# Substitutions in a minibinder against a Solitalea LTXXQ motif protein

The target is an LTXXQ motif family protein from Solitalea. Its modelled binding site is almost entirely helical, with a leucine-rich stretch beside a cluster of basic side chains.

Target sequence: MRTCFYKNFKAANYRNTMKQLSRLLLLLLLTVPSYAFSQNLAQRKADIDALKISIITTKAELTPDEGKAFWPVYNEYEAEKNSIKRERRQKAQEARANIDNLSDKDIDDLLQNDFMLRQRELDIDKKYFEKFKKVLPLKKVAKVYAAEDQFKRELLKRLRDQGD

Starting 68-residue minibinder: MSPAEREIYRLMDRDHPDADPDVYEFFAEAVRLAGGRQGDELAARYRALSPQDRQELINFFAYILNLL

Predicted structure:
């Protein structure tokens, strides 16, 4: 729930994030030799995955048994959210590319669809909040949400520092 | 749209038709930010990657976008 709300308030930060990702792409293509390219990307992904697991586990103080129950649920949550995030990005790109050529009806349909997708994201957040409560004490669920915010800040910092 | 931007879209459509559309937009933005000769070099280096390495690059940035 807070993740959706927080993301909506960070529209300006989203643009800065896209610029940081563009700089990372430029650096990867200009500096990583072709023979090491696949391995470099695999290592970066593994480091990011490990960072997320470490921050959430530490901040929420997950015991080993709690982690065993929690992570499958969290992975399901991420998969459902990622599907909606992708659809929203696709529709936004479509609108951006063609807004001046769209009819009033097309624009109305796009905006109504975006409202529906926002509602589905919130529904997913609420559904998994209930599922997280089944596997963690409520205070630890709140700490998972705080840890997600910390992870995103740390990821953005690492992306920025790689440009240095 | 610059020639370098067009080349990125052409290669992605040819080799990676199922790629996340936001990765297409993101790569085009990278060419725009680099501009001029750097944009041309970015496109050339992307073209020089094997199809598998291009797919892995696309997958990596789709993964990052989903985290944000």
């Amino acid at each position: 729930m807070r993740t959706c709300f927080y993301k909506n308030f960070k529209a300006a930060n989203y643009r800065n994030t896209m610029k940081q990702l563009s700089r990372l792409l430029l650096l990867l293509l200009l500096t990583v030799p072709s023979y090491a390219f696949s391995q470099n990307l695999a290592q970066r992904k593994a480091d990011i995955d490990a960072l997320k697991i470490s921050i959430i586990t530490t901040k929420a103080e997950l015991t080993p048994d709690e982690g065993k129950a929690f992570w499958p649920v969290y992975n399901e949550y991420e998969a459902e959210k990622n599907s909606i995030k992708r659809e929203r990005r696709q529709k936004a790109q479509e609108a951006r590319a063609n807004i001046d050529n769209l009819s009033d009806k097309d624009i109305d349909d796009l905006l109504q669809n975006d409202f529906m997708l926002r509602q589905r994201e919130l529904d997913i957040d609420k559904k998994y909040f209930e599922k997280f409560k089944k596997v963690l004490p409520l205070k630890k669920v709140a700490k998972v949400y705080a840890a997600e915010d910390q992870f995103k800040r740390e990821l953005l910092k690492r992306l920025r520092d790689q440009g240095d | 749209m610059s020639p370098a931007e067009r080349e990125i879209y052409r290669l992605m459509d040819r080799d990676h038709p199922d790629a996340d559309p936001d990765v297409y937009e993101f790569f085009a933005e990278a060419v725009r930010l680099a501009g001029g000769r750097q944009g041309d070099e970015l496109a050339a280096r992307y073209r020089a990657l094997s199809p598998q390495d291009r797919q892995e690059l696309i997958n990596f940035f789709a993964y990052i976008l989903n985290l944000l």

Binder helices 2, 3 and 4 meet the hydrophobic stretch from target Met18 to Leu30, while binder Asp20, Asp22 and Asn66 reach target Arg89. All structures and effects on binding are computational predictions, not measurements. Each trial modifies the parent sequence, meaning the best design so far.

## Trial 1: E25L and L49F

Together, E25L and L49F are predicted to impair binding. In helix 2, position 25 trades a salt bridge with target Arg96 for contact with Met18. Binder loop residue 49 keeps target Leu29 and Phe37 and adds Ser34. The added packing may not repay the lost charge pairing.

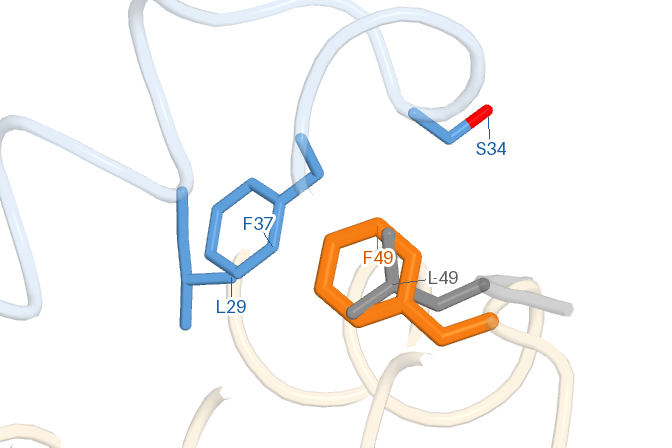
L49F with target Leu29, Ser34 and Phe37; the old side chain is gray, the new one orange and target residues blue. Each close-up shows one of several predicted models, with close polar atoms joined by dashes; the discussion ignores those that don't recur across predictions.

## Trial 2: L33Q and L65E

With L33Q and L65E, predicted binding is essentially unchanged, and neither is kept. Binder Gln33 largely loses contact with target Lys19. Glu65, in binder helix 4, forms a salt bridge with target Arg89 as binder Asp22 loses its own, so the effects may cancel.

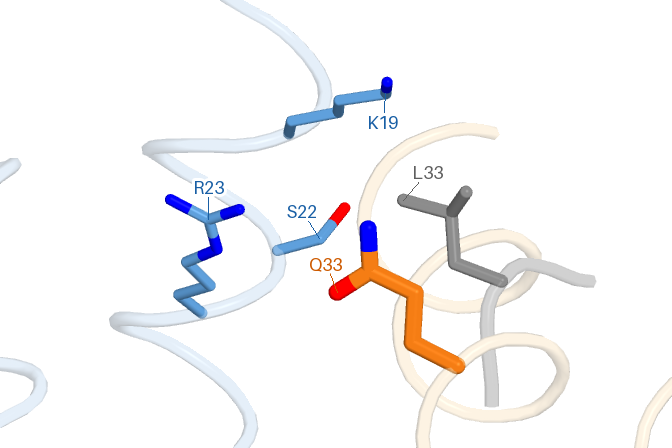
L33Q with target Lys19, Ser22 and Arg23.

## Trial 3: Y46Q and L65R

Y46Q and L65R leave predicted affinity about the same, and the parent sequence stands. Gln46, in binder helix 3, meets target Leu29 more fully than tyrosine does. Binder Arg65 lies against target Arg89, where repulsion may offset the added contact.

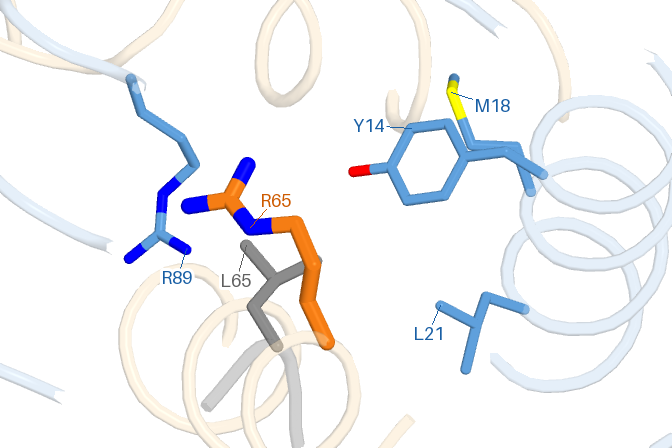
L65R with target Tyr14, Met18, Leu21 and Arg89.

## Trial 4: F27Y

F27Y has little effect on predicted binding and is not retained. Either ring at this helix 2 position rests against target Leu25, suggesting that the hydroxyl is tolerated but adds little.

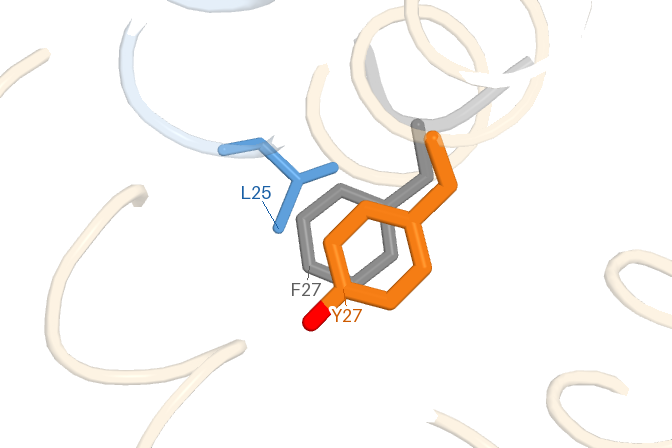
F27Y beside target Leu25.

## Trial 5: F26L

F26L is predicted to improve binding and enters the parent sequence. Leucine keeps target Met18 and Leu21, gives up Leu25, and makes a backbone hydrogen bond to Ser22. Binder Asp22 loses its salt bridge to target Arg89 but hydrogen-bonds to Tyr14, and binder Glu25 reaches target Met18. The smaller side chain may let helix 2 settle more favorably.

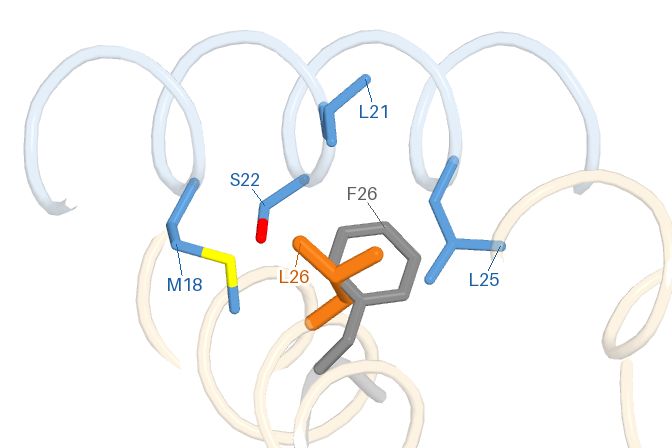
F26L with target Met18, Leu21, Ser22 and Leu25.

## Trial 6: L26H and Q38Y

After L26H and Q38Y, predicted affinity is much lower. Binder His26 still meets target Met18 and Leu21 but lacks the hydrogen bond to Ser22. Position 38 only grazes target Leu30 with either residue. A polar ring against hydrophobic partners is a plausible cause, although the substitutions are not separated.

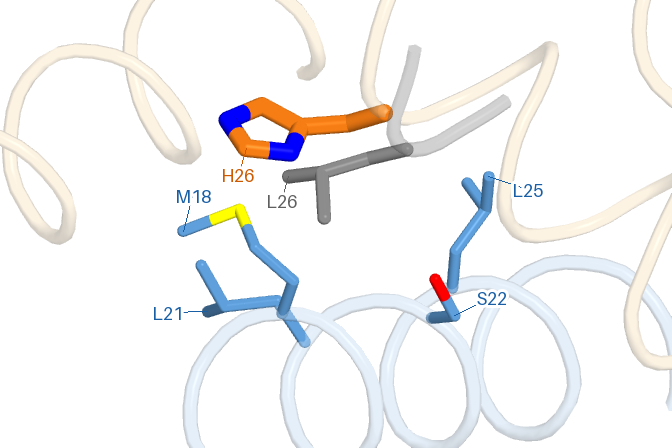
L26H with target Met18, Leu21, Ser22 and Leu25.

## Trial 7: D15E and D53Q

The pair D15E and D53Q improves predicted binding, and both are carried forward. Position 15, in helix 1, has no stable target contact before or after. In helix 4, the loosely engaged Asp53 becomes a glutamine that hydrogen-bonds to the backbone of target Ser34 and lies against Phe37. The longer, neutral side chain probably suits this spot, though a contribution from D15E remains possible.

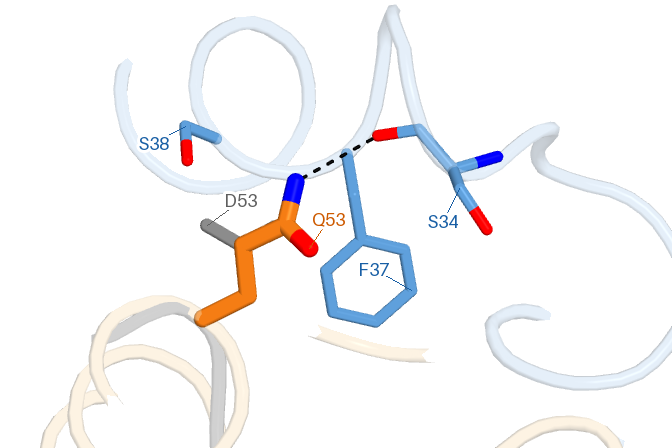
D53Q with target Ser34, Phe37 and Ser38.

## Trial 8: Q38F

Q38F leaves predicted binding roughly unchanged and is not adopted. The parent's glutamine touches target Leu30, whereas phenylalanine finds no lasting partner. A new contact between binder Leu33 and target Arg23 may compensate.

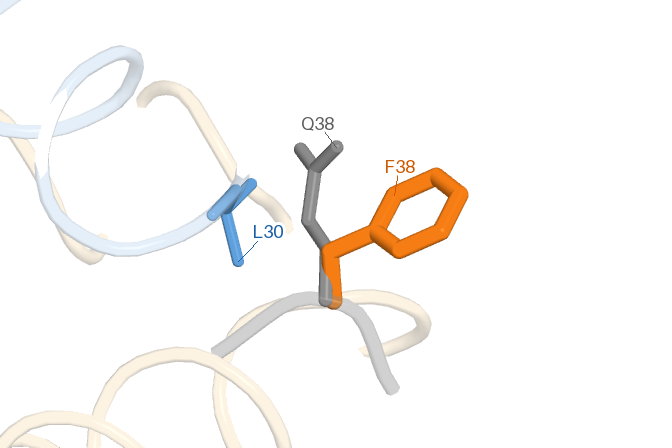
Q38F with target Leu30.

## Trial 9: A4S and F61Y

With A4S and F61Y, predicted binding is reduced. Position 4 stays outside the interface. Binder Phe61 nestles among target Leu21, Leu24, Leu25 and Leu28; tyrosine keeps only Leu21 and Leu25, hydrogen-bonding to their backbone. Those bonds may not repay the cost of placing a hydroxyl among leucines.

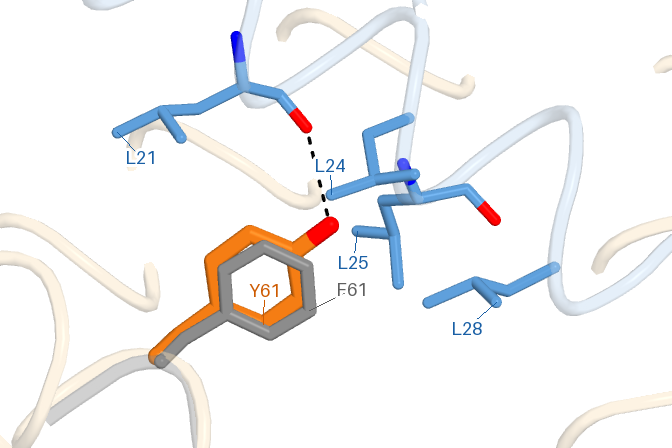
F61Y among target Leu21, Leu24, Leu25 and Leu28.

## Trial 10: D20T and I64K

D20T and I64K give higher predicted affinity, and both join the parent sequence. Loop position 20 replaces its salt bridge to target Arg89 with a hydrogen bond and also touches Arg86. Binder Lys64 preserves isoleucine's contacts with target Leu21 and Ile48, adds Leu24, and hydrogen-bonds to the backbone of Asp164. Lysine's long aliphatic stem may supply packing while its amine reaches a polar partner, but neither substitution can be credited alone.

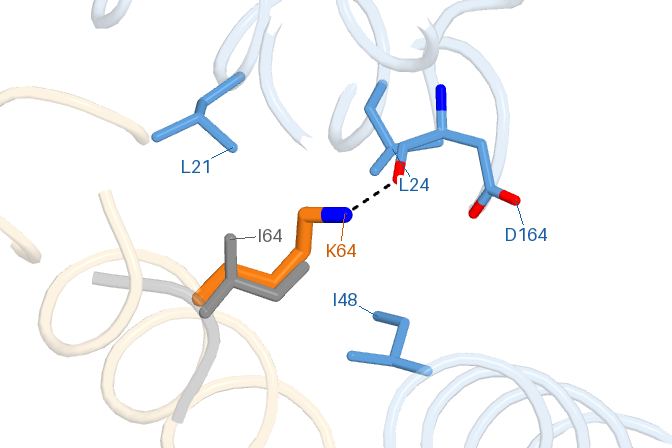
I64K with target Leu21, Leu24, Ile48 and Asp164.

## Trial 11: F60Y and N66D

Combining F60Y with N66D is predicted to impair binding. Binder Tyr60 retains target Leu41, Arg44 and Lys45 and adds a hydrogen bond to Asp164. Binder Asp66 forms salt bridges with target Arg86 and Arg89, while binder Asp18 and Thr20 lose their hydrogen bonds to those arginines. These mixed changes do not clearly explain the result.

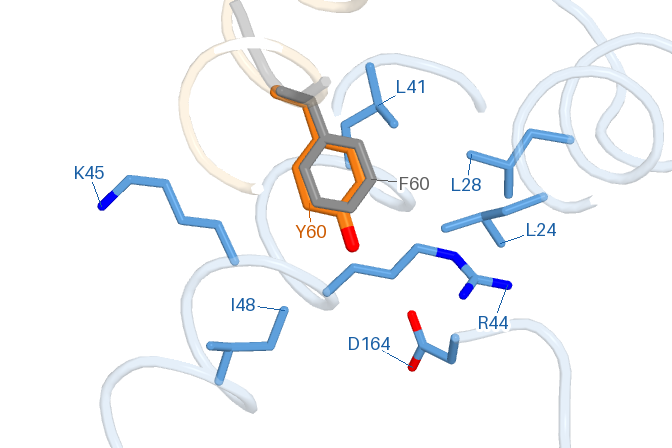
F60Y with target residues including Leu41, Arg44, Lys45 and Asp164.

## Trial 12: L49W and F60L

L49W and F60L sharply reduce predicted binding. The variant cannot be placed reliably, so its contacts are unknown. In the parent sequence, Leu49 touches target Phe37, and binder Phe60 lies along target Leu41, Arg44 and Lys45. Crowding at 49, loss of the ring at 60, or both could be responsible.

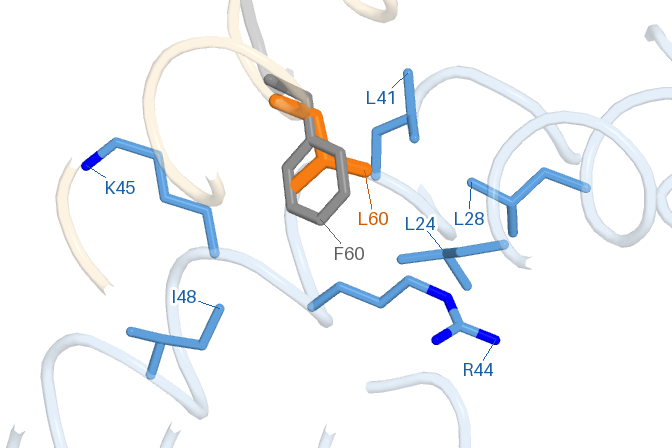
F60L, superimposed on the parent's pose, with target residues including Leu41, Arg44 and Lys45.

## Trial 13: P21R and F61Y

For P21R with F61Y, predicted affinity is lower. Binder Arg21 keeps proline's partners, target Gln90 and Gln93, and adds Glu94. Binder Tyr61 here retains all of phenylalanine's leucine contacts and hydrogen-bonds to the backbone of target Leu25. This second decline with F61Y suggests that the hydroxyl is unfavorable, although it is never tested alone.

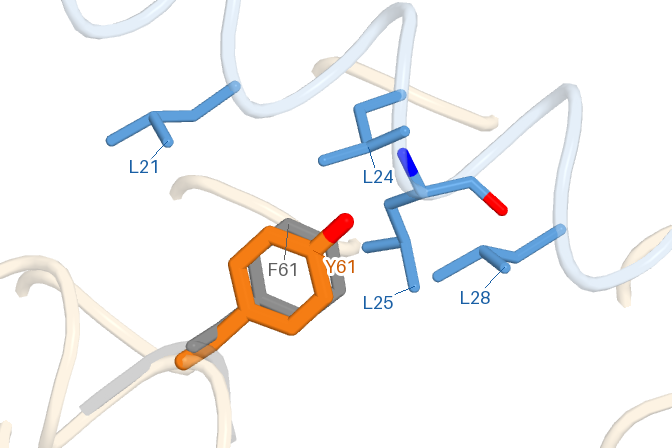
F61Y with target Leu21, Leu24, Leu25 and Leu28.

## Trial 14: D22K and L57R

D22K and L57R are predicted to impair binding severely, and no dependable complex emerges. D22K reverses a charge that pairs with target Arg89. L57R introduces a charge where leucine sits among target Leu25, Leu29, Phe37 and Leu41. Either could disrupt the interface.

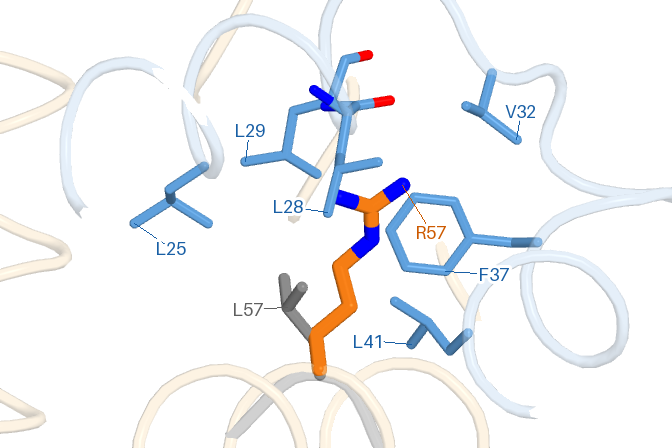
L57R with target residues including Leu25, Leu29, Phe37 and Leu41.

## Trial 15: R45H and L65F

With R45H and L65F, predicted binding is reduced. Arg45, in binder helix 3, hydrogen-bonds to the backbone of target Leu29 and Leu30; histidine loses the bond to Leu30. Position 65 adds target Met18 to its contacts with Leu21 and Arg89. Histidine's shorter reach may outweigh that gain.

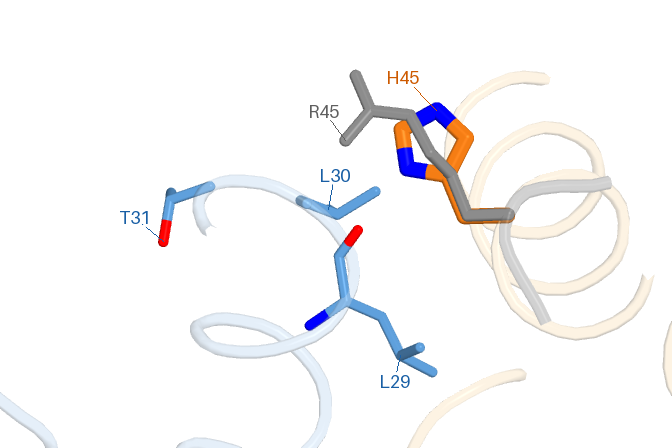
R45H with target Leu29, Leu30 and Thr31.

## Trial 16: F27M and F60R

F27M and F60R give far lower predicted affinity, and the binder's placement becomes uncertain. F27M removes a ring that touches target Leu25. F60R puts a positive charge where phenylalanine meets target Arg44 and Lys45, so repulsion is one possible explanation.

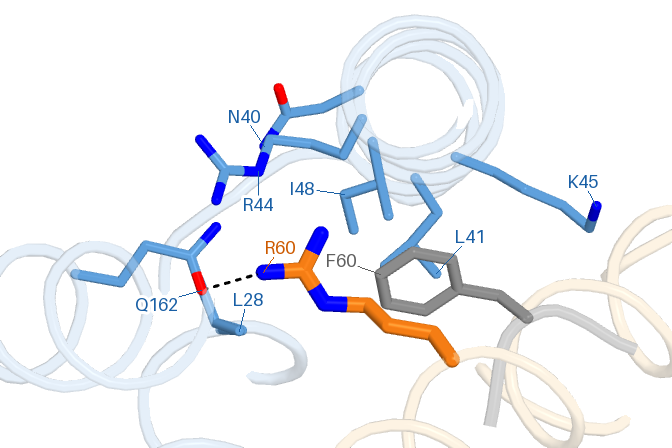
F60R with target residues including Leu41, Arg44 and Lys45.

## Final design and interface preferences

The best design is that of trial 10, carrying D15E, D20T, F26L, D53Q and I64K. Its predicted binding is greatly improved over the start, and its interface is modelled with confidence.

Final sequence: MSPAEREIYRLMDREHPDATPDVYELFAEAVRLAGGRQGDELAARYRALSPQQRQELINFFAYKLNLL

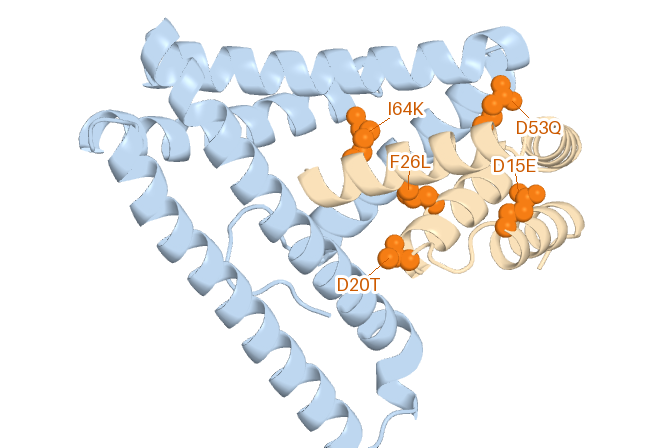
The final complex, with the target pale blue, the binder pale orange and side chains that differ from the start as orange spheres.

The predictions favor a hydrophobic center, with binder Leu26, Leu42, Leu57 and Phe61 covering the target's leucine-rich helix and either phenylalanine or tyrosine at 27. Binder Phe60 lies along target Leu41, Arg44 and Lys45, and binder Leu67 and Leu68 meet target Leu155. Around this center, they favor long polar side chains that reach the target backbone, as binder Arg45, Gln53 and Lys64 do, with binder Thr20, Asp22 and Asn66 engaging target Arg89.

The predictions argue against histidine at binder positions 26 or 45, tyrosine at 61, aromatic residues at 49, replacement of Phe60, and positive charge at 22 or 57, although each of these cautions rests on paired substitutions.